Client: The target is a CHAP domain-containing protein from Bacillota: FSDMKKQQLNVSGYGDPSYVNHVMRYVGITFRGGTNPNFNNMEAWITKNPYAKSGLYGQCTWFAWGRFYELYGYDPGFTGNGWDCVDELLKAHPDKFERSSSPKAGAVFSAIGHNHVGIVIAVKDNTITVQEGNLDGVTNTFQDAKKDWQTKSYTLDQLRSIYGGVVFANPK

The starting minibinder is: MKSEEELKEAAIELILRIQRRKPFAGLSPEEAERKVRELREVLEEMSLRQLVGYLERIGGDEEAKRLVAEGREFLRRQ

Folding the sequences together gives this model.
Amino acid sequence: FSDMKKQQLNVSGYGDPSYVNHVMRYVGITFRGGTNPNFNNMEAWITKNPYAKSGLYGQCTWFAWGRFYELYGYDPGFTGNGWDCVDELLKAHPDKFERSSSPKAGAVFSAIGHNHVGIVIAVKDNTITVQEGNLDGVTNTFQDAKKDWQTKSYTLDQLRSIYGGVVFANPK
Amino acid sequence: MKSEEELKEAAIELILRIQRRKPFAGLSPEEAERKVRELREVLEEMSLRQLVGYLERIGGDEEAKRLVAEGREFLRRQ
Repeated sequence: FSDMKKQQLNVSGYGDPSYVNHVMRYVGITFRGGTNPNFNNMEAWITKNPYAKSGLYGQCTWFAWGRFYELYGYDPGFTGNGWDCVDELLKAHPDKFERSSSPKAGAVFSAIGHNHVGIVIAVKDNTITVQEGNLDGVTNTFQDAKKDWQTKSYTLDQLRSIYGGVVFANPK
Repeated sequence: MKSEEELKEAAIELILRIQRRKPFAGLSPEEAERKVRELREVLEEMSLRQLVGYLERIGGDEEAKRLVAEGREFLRRQ
């Protein structure tokens, strides 16, 4: 389990409601789907994943779809390019997600100029922690795709400088 | 010479021109214009430093290099 899960187990001693709420949201989202992708989850990564059905293993969209399914337990509703995934998620689940220029934990982000998509698993102060696939741009097999992802932290400034225009679908 | 706002607008316009050539070139004209409008809205929320950083990443021609240098000189003087 992640350090964030250990932090939740210790959080009862703090007393700052904003810190407790942040930790509970982070742990809540990762508790359902685990801290990291579980590629043995056949539904998330193979049988229900529309990108897997199209042979797009290792694409950022394949990873974001599978990780969303692990974290939320339902179909996010996106099947398009990375730069469309936030819009498609908002159309599919308007009661559960809302568009934003800044993230909450559990958000999906799209890079409009870079055709990329990823998942925000934590936000604390100025630090946004994301999970994303397709790091090398050439992965197209399931075995290689299992190695071509990362958990990484950015400031919002860094995300914008790397990916350009980014938008978020935040959980309500 | 140029104000922060003039530099930001120049950077945004150059970024959009680059993106029209790639990656938006493969889209239908209607889809490309929708993506340009969408990207512009998000770029307008970015600071000059962020725009210059992104432009340096995607631009490789002399116009881009010149504007990046101009933007960084402006930021250095702040």

Consultant: All structures and binding outcomes here are computed predictions, not measurements.

Client: The first step combines E38→Y, R49→K and Y54→Q in the binder. E38 sits near the target's like-charged D87, R49 has no steady contact, and Y54 rests on target Y163 and G164. Would this mature affinity?

Consultant: No, predicted affinity erodes sharply. No reliable binding pose emerges, and the mutations cannot be judged separately. The starting design remains the parent sequence.

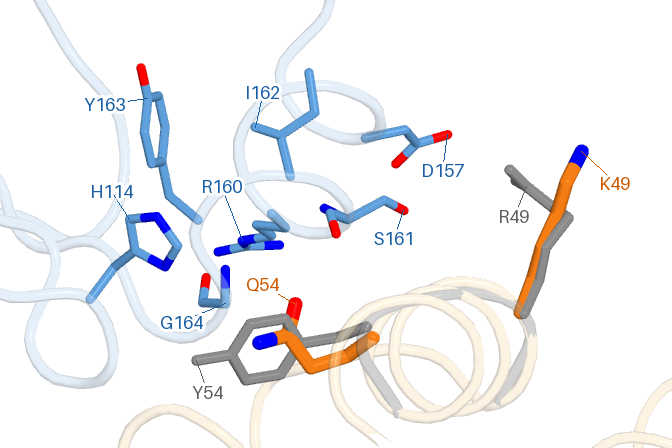
Y54→Q and R49→K overlaid on the earlier pose near target D157, Y163 and G164, with old side chains gray, new ones orange and target residues blue. Only one of the repeated predictions is pictured each time, with dashes for its possible hydrogen bonds; the discussion ignores those that don't recur across predictions.

Client: Is Y54→T alone, replacing the ring against target Y163 and G164, neutral for binding?

Consultant: No, it is predicted to be very detrimental. The binder finds no convincing placement, perhaps because threonine cannot cover the same surface.

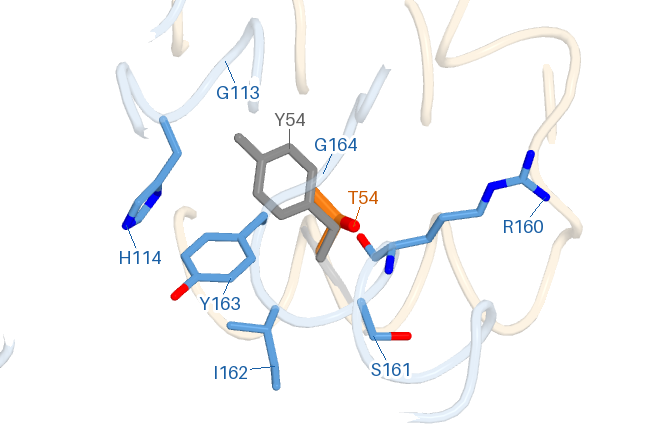
Y54→T overlaid on the earlier pose, beside target Y163 and G164.

Client: Q19, in the binder's first helix, hydrogen-bonds to the backbone of target G113. Is Q19→N likely to hurt?

Consultant: No, it is predicted to help greatly, and it joins the parent sequence. N19 only grazes target G113, which gains binder P23 as a neighbor and loses L39. Binder Y54 adds packing and a hydrogen bond with target H114. The shorter amide may let nearby residues settle closer.

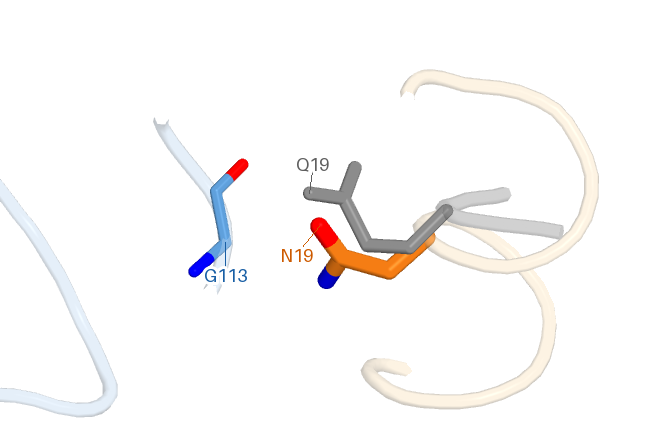
Q19→N beside target G113.

Client: Binder Y54, in the third helix, now touches target H114 and S161 through G164. Does Y54→V make the binder stickier?

Consultant: No, far less sticky in the prediction, with no dependable pose. Valine is hydrophobic, but probably too short to replace the ring.

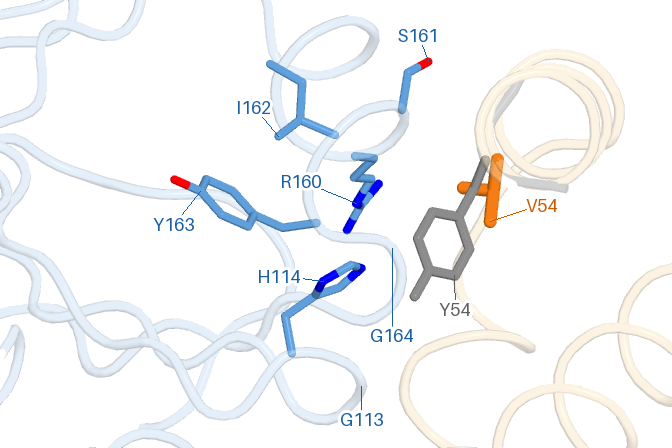
Y54→V overlaid on the earlier pose, near target H114 and Y163.

Client: Q50, in the same helix, packs against and hydrogen-bonds to target D157 and R160. Is Q50→A stronger, weaker or unchanged?

Consultant: Stronger, as modelled, so it enters the parent sequence. A50 keeps only the packing on target D157, and binder Y54 loses target H114. However, binder F24 reaches target G113, and binder R34 forms a salt bridge with target D84, though binder E31 also nears that negative charge. Trimming the side chain may allow a better overall fit.

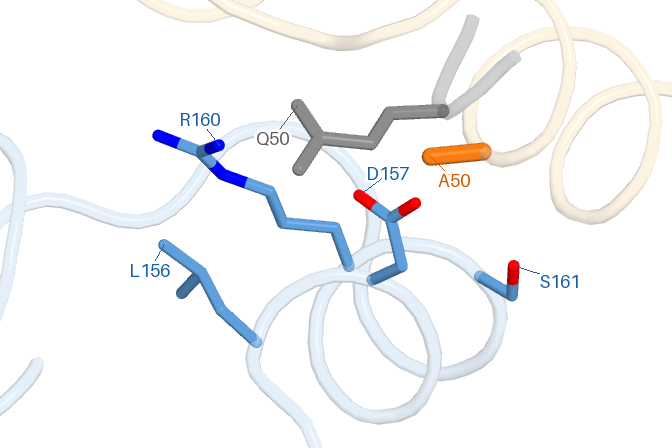
Q50→A near target D157, R160 and S161.

Client: In this parent sequence, Y54 lies along target S161 through G164. Would Y54→T mature affinity here?

Consultant: No, computed affinity falls steeply. T54 hydrogen-bonds to the backbone of target R160 and S161 and touches G164, but binder P23 and F24 leave target G113, and binder R34 loses its salt bridge. The new bonds apparently cannot replace broad ring packing.

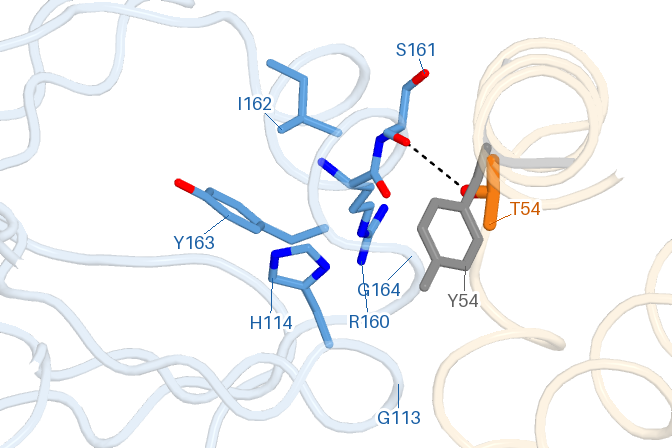
Y54→T beside target R160, S161 and G164.

Client: Binder N19 grazes target G113. In the second helix, E38 touches target I112 near D87, and L39 touches target I112 and G113. Are N19→L, E38→D and L39→F together neutral?

Consultant: No, they are modelled as highly detrimental. L19 contacts target G113 and F39 adds target G164 and G165, but D38 has no steady partner. Binder P23 and F24 lose target G113, and binder R34's salt bridge breaks. Those losses may outweigh the gains, though no single mutation can be blamed.

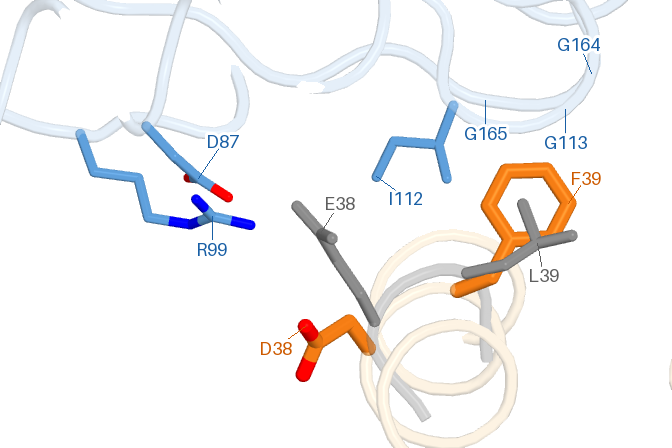
L39→F and E38→D near target D87, I112 and G164.

Client: Binder F24 lies against target W83 and G113, binder E45 brushes target S101 and R160, and binder S47 hydrogen-bonds to target D157. Would F24→H, E45→N and S47→V together hurt?

Consultant: Yes, they are expected to hurt badly. Without a credible pose, contacts cannot show which mutation is responsible.

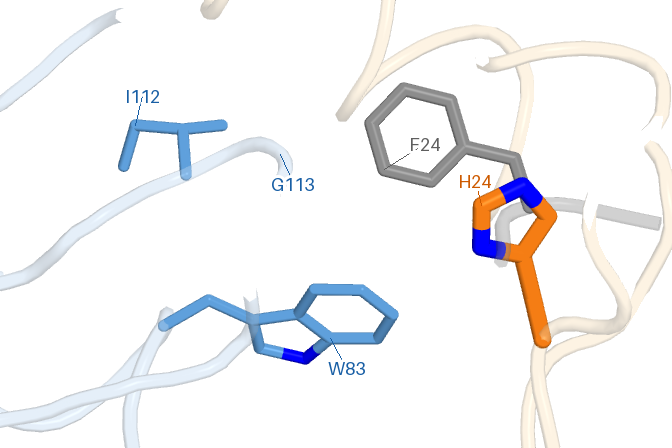
F24→H overlaid on the earlier pose, near target W83 and G113.

Client: Does Y54→Q alone, replacing the ring along target S161 through G164, make the binder stickier?

Consultant: No, it is predicted to be much less sticky, and its placement is uncertain. Glutamine has more reach than threonine, but presumably misses the ring's rigid, flat face.

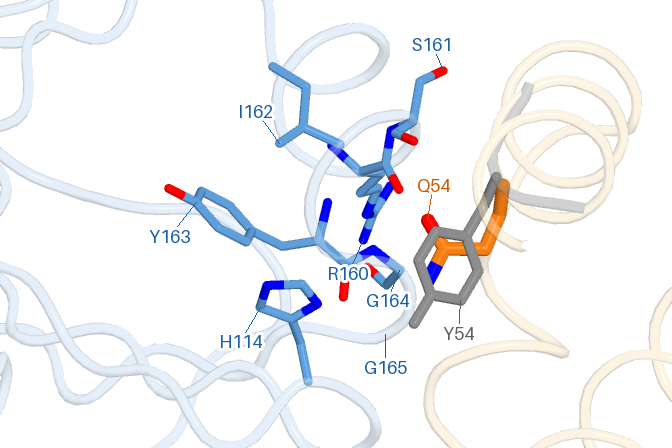
Y54→Q overlaid on the earlier pose, along target S161 through G164.

Client: M46, in the loop before the binder's third helix, nestles against target R160 and G164. Where does M46→L fall: stronger, weaker or unchanged?

Consultant: Much weaker, by prediction, with no trustworthy pose. Branched leucine may not fit where slender, flexible methionine does.

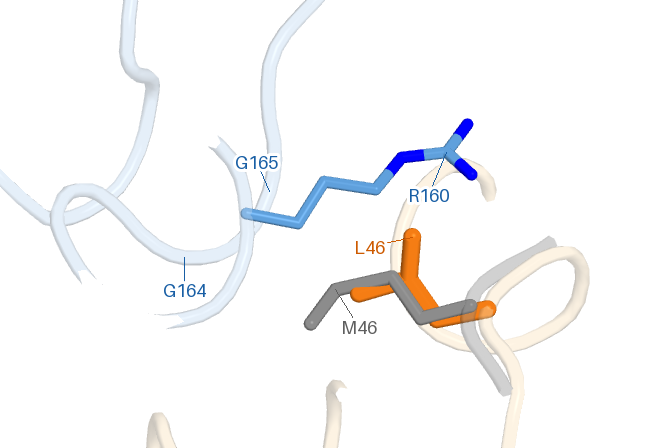
M46→L overlaid on the earlier pose, beside target R160 and G164.

Client: Would Y54→L, at the same contact with target S161 through G164, count as affinity-maturing?

Consultant: No, expected affinity drops heavily, and no clear pose appears. Even this larger aliphatic side chain falls short, suggesting that shape matters beyond hydrophobicity.

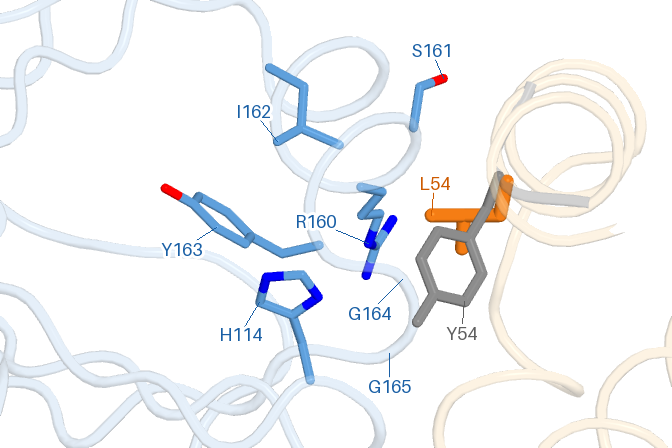
Y54→L overlaid on the earlier pose, near target I162 and Y163.

Client: Is S47→G neutral, given that this binder loop serine hydrogen-bonds to target D157?

Consultant: No, it is computed to be strongly detrimental. G47 has no steady contact. Binder V42 gains target I112 and binder Y54 bonds to the backbone of target G113, but binder P23 and F24 leave that glycine. The lost hydroxyl and a looser loop could both contribute.

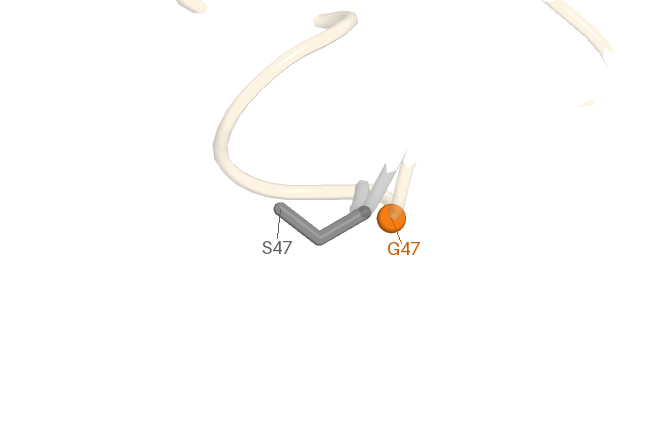
S47→G, with the earlier binder overlaid on the new pose.

Client: The next step combines F24→Q, E38→L and L39→W. F24 touches target W83 and G113, E38 meets target I112 near D87, and L39 contacts target I112 and G113. Is this likely to hurt?

Consultant: No, it is predicted to help, and all three pass into the parent sequence. Q24 has no steady contact, and binder P23 also lets go. L38 and W39 keep their predecessors' packing, and W39 hydrogen-bonds to the backbone of target G164. Binder R34 gains target W83 and a salt bridge with D87. The indole's hydrogen bond and relief of charge repulsion are plausible reasons, but neither is isolated.

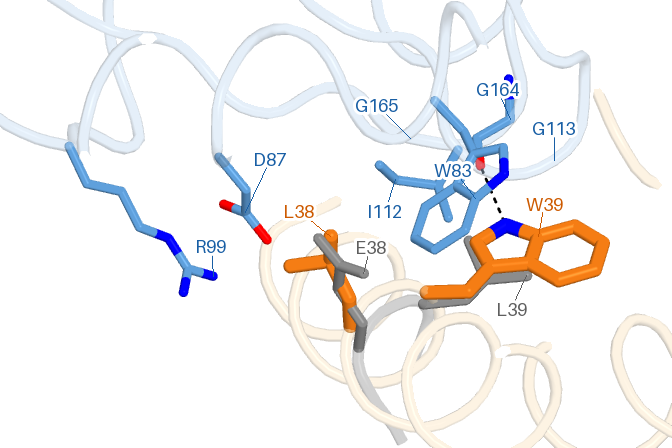
L39→W and E38→L among target D87, I112, G113 and G164.

Client: E41, in the binder's second helix, forms a salt bridge with target R99. Does E41→L make it stickier?

Consultant: No, less sticky as modelled. L41 finds no steady partner, and binder V42 and E45 lose some packing, although binder M46 gains target G165. The charge pair probably helps seat this helix.

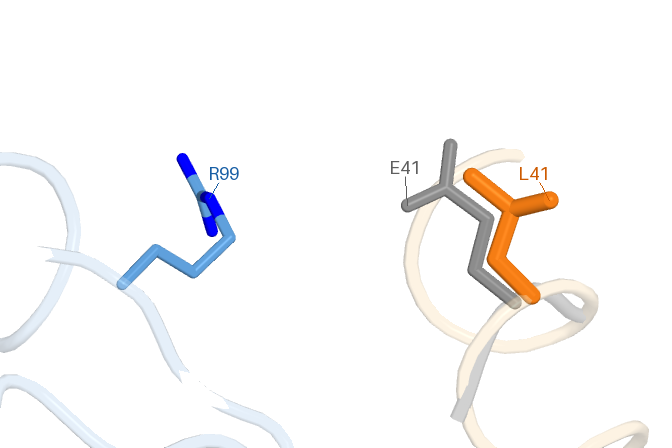
E41→L beside target R99.

Client: Binder R34 touches target W83 and pairs with D84 and D87. Binder E45 touches target S101 and bonds to R160. Binder Y54 hydrogen-bonds to target H114 and covers S161, Y163 and G164. Is R34→K with E45→D and Y54→F stronger, weaker or unchanged?

Consultant: Far weaker in the prediction. The pose shifts: K34 has no steady contact, D45 keeps only the salt bridge with target R160, and F54 still packs but loses target H114. These conservative mutations may disturb reach and hydrogen bonding, but their individual effects are unresolved.

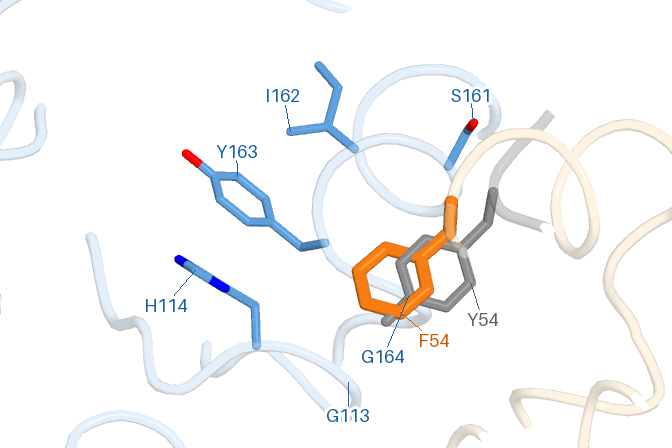
Y54→F near target H114, Y163 and G164.

Client: Which design is best overall?

Consultant: The one carrying Q19→N, F24→Q, E38→L, L39→W and Q50→A, confidently modelled and predicted to bind far better than the start: MKSEEELKEAAIELILRINRRKPQAGLSPEEAERKVRLWREVLEEMSLRALVGYLERIGGDEEAKRLVAEGREFLRRQ

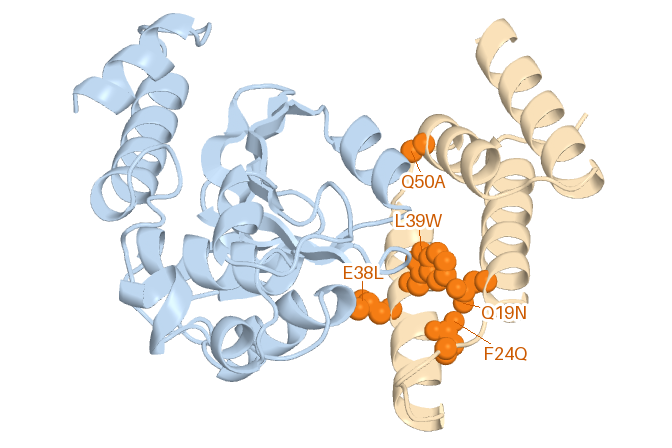
The final complex, with the target pale blue, the binder pale orange and the mutated side chains as orange spheres.

Client: What does this target want from a binder?

Consultant: The predictions favor tyrosine at binder position 54, spread against target H114, S161, Y163 and G164, with flexible methionine at 46 and serine at 47 bonding to target D157. They also favor hydrophobic binder residues L38, W39 and V42 around target I112, flanked by complementary charges: binder R34 with target D84 and D87, binder E41 with target R99, and binder E45 with target R160. Of these charges, only E41 is tested alone. Binder L27, R34 and K35 cover target W83.

At binder positions 19 and 50, the smaller asparagine and alanine are preferred to glutamine, even at the cost of side-chain hydrogen bonds. The predictions argue against non-aromatic residues at 54, leucine at 41 or 46, glycine at 47 and, more tentatively, an acidic residue at 38 near target D87.